# Shaping an antibody Fv against a PadR-family regulator

The starting design was an antibody Fv aimed at a bacterial protein containing a PadR transcription regulator N-terminal domain. All structures and outcomes here are computed predictions, untested by experiment.

Target: MATAVPALSYTGLFVLQALERGHRFGFDIMDVTGLPSGTIYPALRRLEALALVRSDWEPNHRAREEGRPRRRYYELTPAGRRRLGEAEVRYRALGRLFARRSSS

Starting design: VH: QVQLVQSGAEVKKPGSSVKVSCKASGYTSTNFFINWVRQAPGQGLEWMGRVYLGDGDTDYAEKFKKRVTITADKSTSTAYMELSSLRSEDTAVYYCARLQLLPIPLNYWGQGTLVTVSS VL: EIVLTQSPDFQSVTPKEKVTITCSANSALKYIYWYQQKPDQSPKLWVHGTSKLASGVPSRFSGSGSGTDFTLTINSLEAEDAATYYCHHTRDHPRTFGGGTKVEIK

Predicted structure:
């Protein structure tokens, strides 16, 4: 039973919600949440350490075609998706608000 | 109350540059991105890039990367977009916008700045 | 780059009739966004998260879809709904918009 895992912070929740909506790059996550890089990147690092998020560099050919440095992208893991669902239940007011905004 | 206010319309010659300003007023912080989107007459919307007001970090669409420079002045809460080597195809309305979606949508657009490039 | 193709480009519709606007992506998306733009005005966020109405948007609007195919519906057109509607994604870089669907009152 995973009941010993600490509750997600609001920052963690918003990052997981952004990832669930398909926002994979740090700047996109910052843009859609309004949270600064000094908040977002530490949160992504913590979530990755908890295996709720994974990251990788985009393929070299993709960056080369667009004439730019490789970008690091982030994705929810299956554990991250489950944790997001649990967090939304636990934070009912916020979860119901976010579920209405994010569900389709 | 909360507004993004842009500089006025401009008429430019091909080969020159234009710099459009976007002042964020009524905000209590600079912790958000200003996005730049243009719209040529009778055409759709085209995202150009963005800047974080708090620190000046930028991100550009590849199409514009070589000709556009986006900057921020935190002390005045103002973003700037400069497009160089203007061509007639750059005639458009240029918008700045805050496109935040979480936790709730904070989606605000400036009034637009018409830039006309004519020979 | 993700291309969003809207259909139709233009509709002239009798008041109170149903309007259906489609947006097709060349690659699967988790969510789509819709903007409304009236002549000489800035775009306004209309629908977010595929189906969630932005603040102040009338309940006659609805959004739906998944994968590559998304729809904005006005179930009973009102005069103030005459505008151009754009779909938009932020799944990949760069963020892009559809070409727009202009809706007019017949």
């Amino acid at each position: 039973m995973a009941t010993a895992v600490p509750a997600l912070s609001y920052t963690g929740l918003f990052v997981l919600q952004a990832l669930e909506r398909g926002h994979r790059f740090g700047f996109d996550i910052m843009d859609v949440t309004g949270l600064p890089s000094g908040t977002i990147y530490p949160a992504l690092r913590r979530l990755e350490a908890l295996a709720l998020v994974r990251s990788d560099w985009e393929p070299n050919h993709r960056a080369r075609e667009e004439g730019r440095p490789r970008r690091r992208y982030y994705e929810l893991t299956p554990a991250g998706r489950r944790r997001l669902g649990e967090a939304e239940v636990r934070y009912r007011a916020l979860g119901r608000l976010f579920a209405r905004r994010s569900s389709s | 109350q909360v507004q993004l206010v842009q500089s006025g319309a401009e008429v430019k010659k091909p080969g020159s540059s234009v710099k459009v300003s976007c002042k964020a007023s009524g905000y209590t912080s600079t912790n958000f991105f200003i996005n730049w989107v243009r719209q040529a007459p009778g055409q759709g919307l085209e995202w150009m890039g963005r800047v974080y007001l708090g620190d000046g970090d930028t991100d550009y669409a590849e199409k514009f990367k070589k000709r556009v420079t986006i900057t921020a002045d935190k002390s005045t809460s103002t973003a700037y977009m400069e497009l160089s080597s203007l061509r007639s195809e750059d005639t458009a309305v240029y918008y700045c916008a805050r496109l935040q979606l979480l936790p709730i949508p904070l989606n605000y657009w400036g009034q637009g700045t018409l830039v006309t490039v004519s020979s | 780059e993700i291309v969003l193709t809207q259909s139709p480009d233009f509709q002239s519709v009798t008041p109170k009739e149903k309007v259906t606007i489609t947006c097709s992506a060349n690659s699967a998306l988790k969510y789509i966004y819709w903007y409304q733009q009236k002549p000489d005005q800035s775009p306004k966020l209309w629908v977010h998260g595929t189906s969630k109405l932005a603040s102040g948007v009338p309940s006659r609007f609805s959004g739906s879809g998944s994968g590559t195919d998304f729809t904005l519906t006005i179930n009973s057109l009102e005069a103030e709904d005459a505008a151009t509607y754009y779909c938009h994604h932020t799944r990949d870089h760069p963020r892009t918009f559809g070409g727009g669907t202009k809706v007019e009152i017949k």

Numbering runs sequentially along each chain. Binder residues are marked VH or VL; unmarked residues are the target's.

In CDR-H3, VH Leu101 and VH Leu102 made backbone hydrogen bonds with Val32, and the latter's side chain lay against Gln17, Ala18 and Arg21. VH Phe33 touched Met30, VH Arg50 and VL Arg95 formed salt bridges with Asp31, and VL loops met the stretch from Glu20 to His23.

## 1. VH 33, VL 31 and VL 95

Lysine in place of VH Phe33, leucine in place of VL Tyr31 and lysine in place of VL Arg95 were predicted to weaken binding greatly. No reliable pose emerged. The original residues had supplied packing on Met30, a hydrogen bond to Glu20 and a salt bridge to Asp31, respectively; any might have mattered.

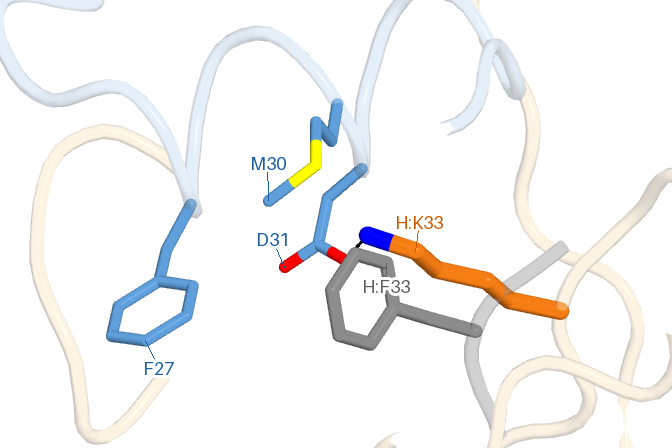
Lysine in place of VH Phe33 near Phe27, Met30 and Asp31, with the old side chain gray, the new orange and the target blue. Here and below, any dashes link polar atoms that lie close in one sampled model; the description keeps to bonds found in a majority of the models.

## 2. VH 102 and VL 90

Serine in place of VH Leu102, with lysine in place of VL Thr90, gave a large predicted loss. The variant could not be placed confidently. Serine probably offered too little nonpolar surface, while lysine may have disrupted threonine's hydrogen bonding with His23.

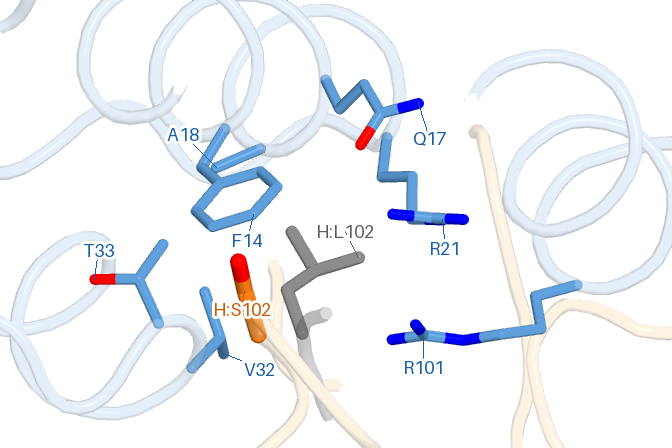
Serine in place of VH Leu102, overlaid on the earlier pose near Ala18, Arg21 and Val32.

## 3. VH 57, VH 106 and VL 91

With arginine in place of both VH Asp57 and VH Leu106, and glycine in place of VL Arg91, the variant was predicted to bind better. It became the working design. The pose shifted, and VH Arg57 reached Phe27, while VH 106 still made no steady contact. Glycine removed a positive charge near Arg24, plausibly easing repulsion, though no swap was tested alone.

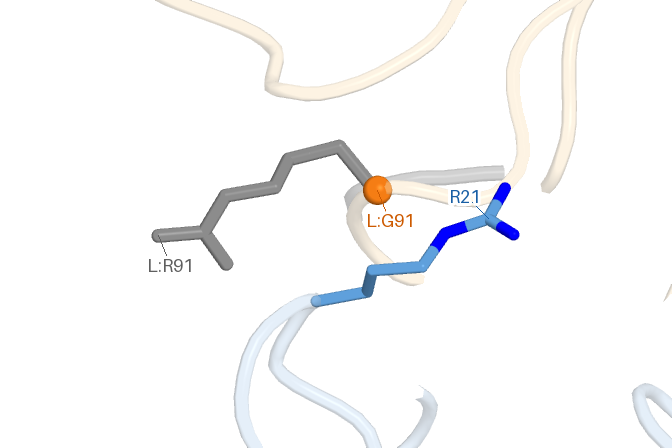
Glycine in place of VL Arg91 near Arg21, with the old binder overlaid on the new pose.

## 4. VH 57, VH 102 and VL 92

A large predicted loss followed asparagine in place of VH Arg57, glycine in place of VH Leu102 and glutamine in place of VL Asp92. The pose became uncertain. The aspartate had held no steady contact, so stripping side chains from Phe27 and the Ala18 patch seemed the likelier cause.

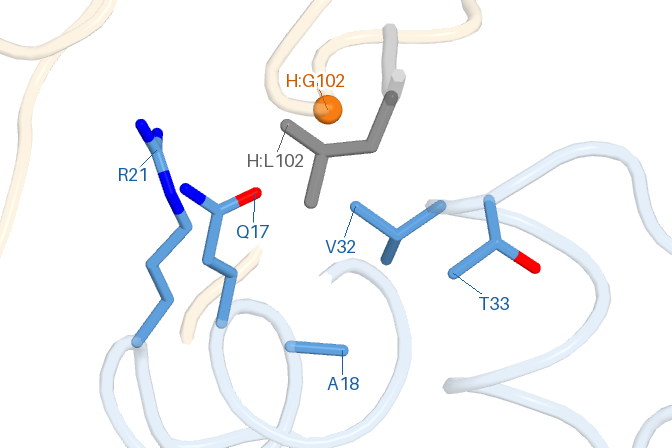
Glycine in place of VH Leu102 near Ala18, Arg21 and Val32.

## 5. VH 52, VL 30 and VL 90

Methionine in place of VH Tyr52, arginine in place of VL Lys30 and glutamine in place of VL Thr90 left predicted binding about the same and were not kept. Packing from VH 52 on Met30 and the backbone bond to His23 disappeared. Arginine bonded to the Glu20 backbone but approached positively charged Arg81, so gains and losses may have cancelled.

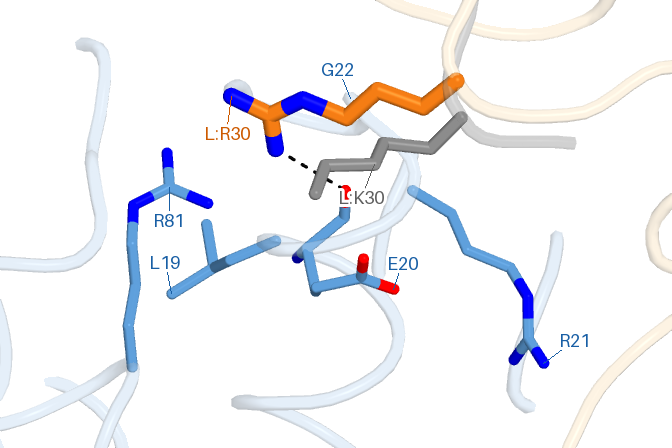
Arginine in place of VL Lys30 near Glu20 and Arg81, with the old binder overlaid on the new pose.

## 6. VH 101 and VL 92

Glycine in place of VH Leu101 and glutamate in place of VL Asp92 were predicted to diminish binding. The contacts did not explain this: the backbone bond to Val32 survived, and glutamate gained a salt bridge with Arg24. Glycine may have loosened CDR-H3.

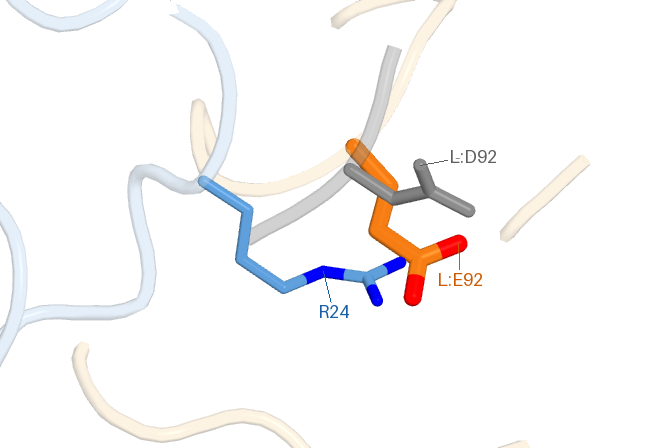
Glutamate in place of VL Asp92 near Arg24, with the old binder overlaid on the new pose.

## 7. VH 29 and VH 33

Phenylalanine in place of VH Ser29 and isoleucine in place of VH Phe33 were predicted to boost binding greatly, making this the working design. VH 29 had no steady contact before or after, and isoleucine touched Phe27, Met30 and Asp31 as phenylalanine had. The gains lay nearby: VH Tyr52 settled against Pro36 and Ser37 and hydrogen-bonded to the Ser37 backbone, although VH Gln100 lost its bond to Thr33. The smaller, branched side chain perhaps allowed closer seating, but VH Phe29 could also have reshaped CDR-H1.

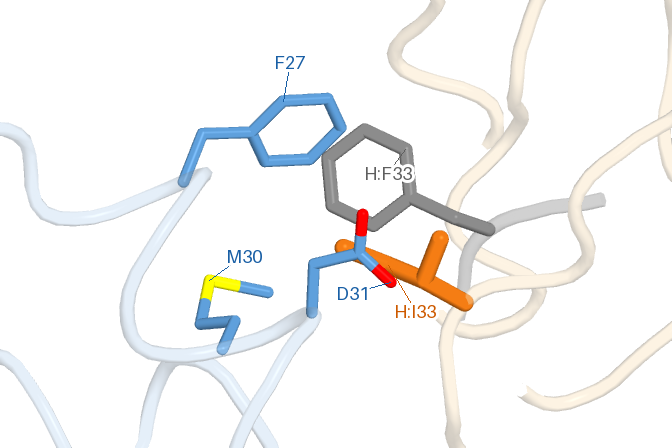
Isoleucine in place of VH Phe33 against Phe27, Met30 and Asp31.

## 8. VH 33, VH 53 and VL 91

Phenylalanine in place of VH Ile33, proline in place of VH Leu53 and arginine in place of VL Gly91 brought a large predicted loss. VH Tyr52 lost Phe27, Pro36 and its Ser37 bond, and the positive charge returned near Arg24. Proline made no steady contact but might have distorted CDR-H2.

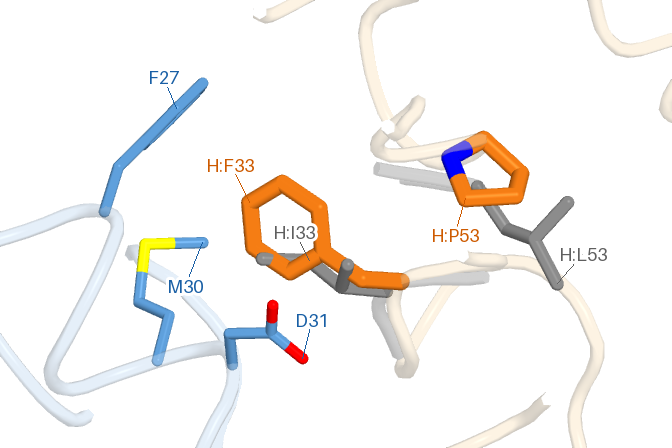
Phenylalanine in place of VH Ile33 and proline in place of VH Leu53, with Phe27, Met30 and Asp31.

## 9. VH 57, VH 100 and VH 103

The variant with valine in place of both VH Arg57 and VH Gln100, and tyrosine in place of VH Pro103, was predicted to bind worse. Packing on Phe27, Thr33 and Phe14 persisted, and tyrosine also reached Leu35. However, valine could not reproduce arginine's hydrogen bond to Tyr41, and removing proline may have cost loop rigidity.

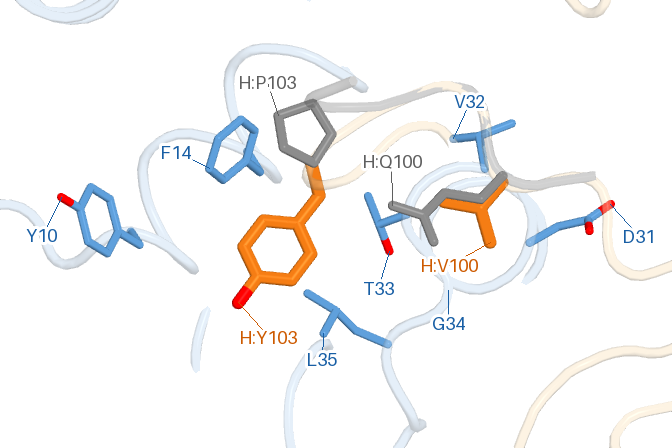
Tyrosine in place of VH Pro103 and valine in place of VH Gln100 near Phe14, Thr33 and Leu35.

## 10. VH 32 and VH 102

Tyrosine in place of VH Phe32 and arginine in place of VH Leu102 were predicted to weaken binding sharply. VH 32 lost only a glancing contact with Gly34. Arginine bonded to Gln17 but gave up Ala18 and set its charge beside Arg21, probably a poor trade.

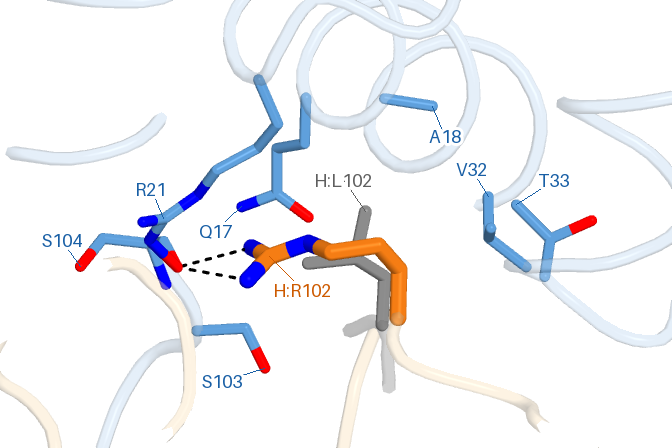
Arginine in place of VH Leu102 near Gln17, Ala18 and Arg21.

## 11. VH 35, VH 52 and VL 30

Phenylalanine in place of both VH Asn35 and VH Tyr52, with arginine in place of VL Lys30, produced a large predicted loss. Lacking polar groups, the phenylalanines forfeited hydrogen bonds to Asp31 and the Ser37 backbone, and VL Arg30 again neared Arg81. VH Arg98 moved from Gly34 to Asp31, apparently without compensating.

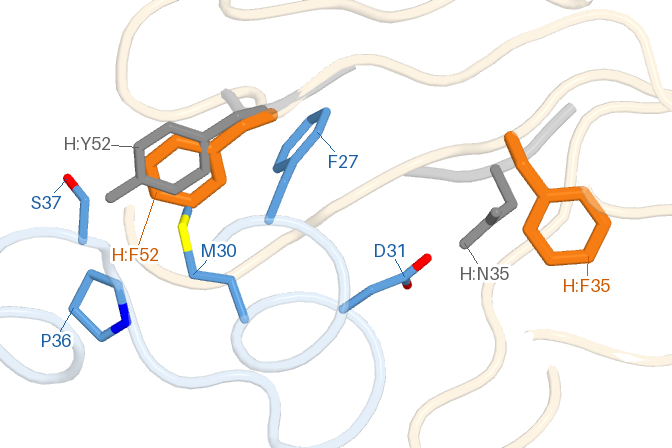
Phenylalanine in place of VH Tyr52 and VH Asn35 near Phe27, Asp31 and Ser37.

## 12. VH 102, VL 52 and VL 95

Glutamate in place of VH Leu102, serine in place of VL Lys52 and glycine in place of VL Arg95 were predicted to diminish binding. Glutamate formed a salt bridge with Arg21, and serine removed a like charge near it. Losing the packing on Gln17 and Ala18, along with the VL salt bridge to Asp31, seemingly outweighed both.

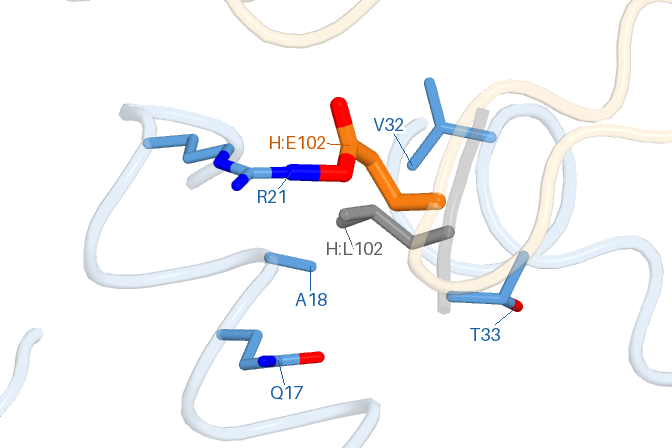
Glutamate in place of VH Leu102 near Gln17, Ala18 and Arg21.

## 13. VH 33, VH 102 and VL 95

Given methionine in place of VH Ile33, proline in place of VH Leu102 and asparagine in place of VL Arg95, the Fv was predicted to bind far worse. No dependable pose remained. Proline cannot donate a backbone hydrogen bond, possibly breaking the pairing with Val32, and neutral asparagine cannot salt-bridge to Asp31.

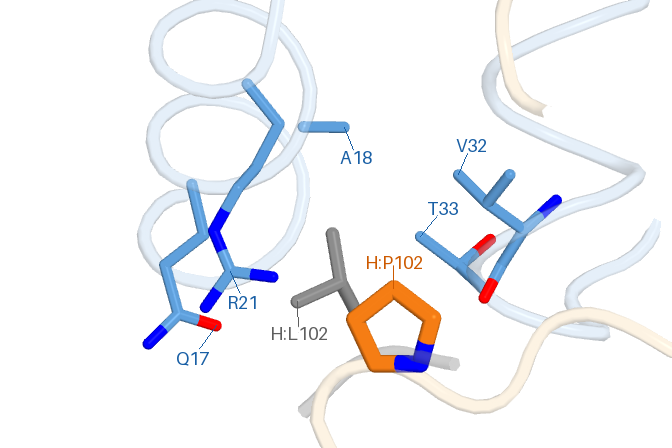
Proline in place of VH Leu102, overlaid on the earlier pose near Ala18, Arg21 and Val32.

## 14. VH 52 and VH 100

Histidine in place of both VH Tyr52 and VH Gln100 led to a large predicted loss. At VH 52, the shorter side chain kept Phe27 and Met30 but missed Pro36 and Ser37, suggesting that tyrosine's reach mattered. VH 100 traded Thr33 for Gly34, and VH Arg98 lost its Gly34 bond.

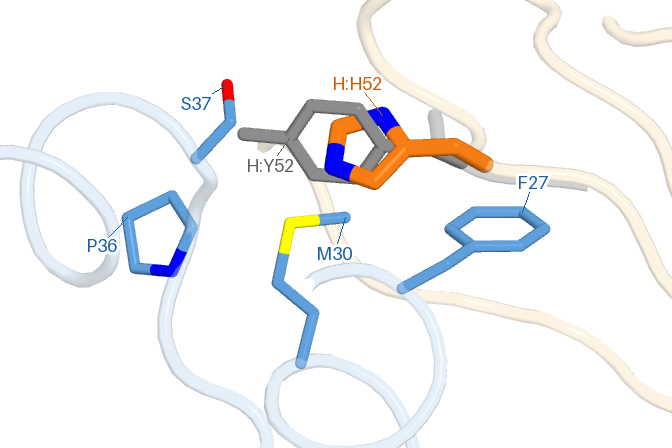
Histidine in place of VH Tyr52 near Phe27, Met30, Pro36 and Ser37.

## 15. VH 33, VL 91 and VL 92

Phenylalanine in place of VH Ile33, arginine in place of VL Gly91 and serine in place of VL Asp92 were predicted to weaken binding greatly. The pose shifted, breaking the bonds from VH Asn35 to Asp31 and VH Tyr52 to Ser37, and arginine again sat near Arg24. The reversions shared with variant 8 were likely responsible, though their effects could not be separated.

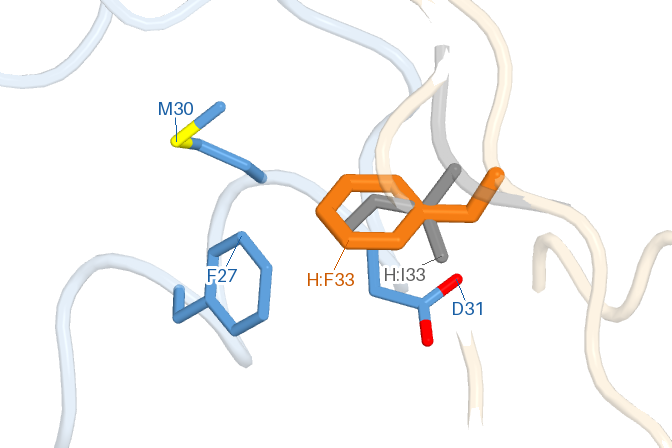
Phenylalanine in place of VH Ile33 beside Phe27, Met30 and Asp31.

## 16. VH 98 and VL 91

Lysine in place of VH Arg98 and asparagine in place of VL Gly91 left predicted binding essentially unchanged and were not adopted. Lysine rested against Gly34 instead of bonding to its backbone, suggesting that bond was dispensable. Uncharged asparagine merely brushed Arg21 and Gly22.

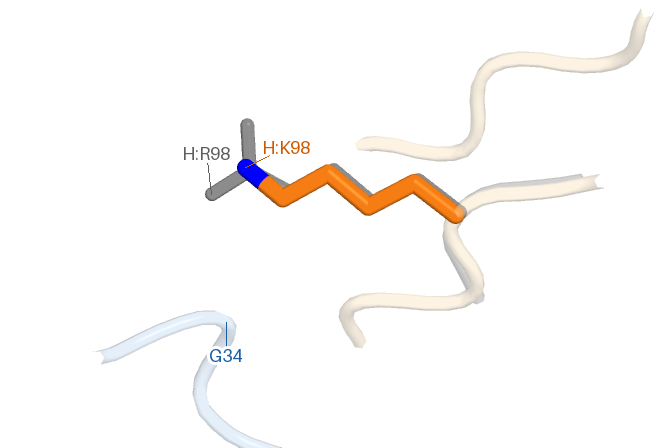
Lysine in place of VH Arg98 near Gly34.

## What the target wants

Variant 7 was the best overall, carrying VH Phe29, VH Ile33, VH Arg57, VH Arg106 and VL Gly91. It was predicted to bind far better than the start, with a moderately confident interface.

Final design: VH: QVQLVQSGAEVKKPGSSVKVSCKASGYTFTNFIINWVRQAPGQGLEWMGRVYLGDGRTDYAEKFKKRVTITADKSTSTAYMELSSLRSEDTAVYYCARLQLLPIPRNYWGQGTLVTVSS VL: EIVLTQSPDFQSVTPKEKVTITCSANSALKYIYWYQQKPDQSPKLWVHGTSKLASGVPSRFSGSGSGTDFTLTINSLEAEDAATYYCHHTGDHPRTFGGGTKVEIK

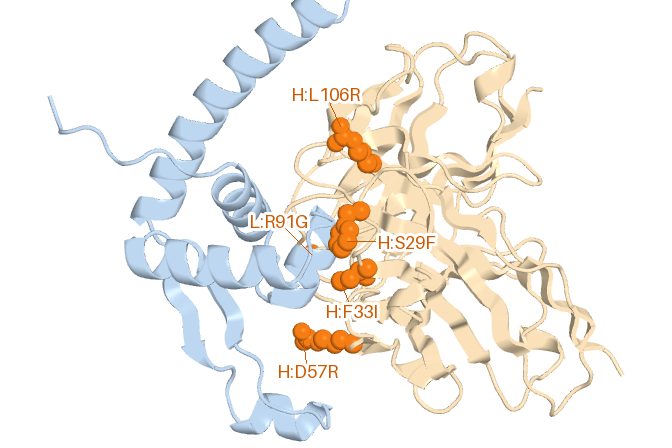
The final complex, with the target pale blue, the binder pale orange and the changed side chains as orange spheres.

Since swaps came in groups, each preference is an inference. The predictions favored compact, nonpolar isoleucine at VH 33 against Phe27 and Met30, tyrosine at VH 52 reaching the Ser37 backbone, and arginine at VH 57 spanning Phe27 and Tyr41. Acidic Asp31 suited polar partners: VH Asn35, VH Arg50 and VL Arg95. In CDR-H3, they favored leucines at VH 101 and VH 102, pairing with the Val32 backbone, the latter also covering Gln17, Ala18 and Arg21.

They argued against tiny, polar, charged or proline replacements at VH 102, against giving up VL Arg95, and against a bulky ring at VH 33 combined with a positive charge at VL 91 near Arg24.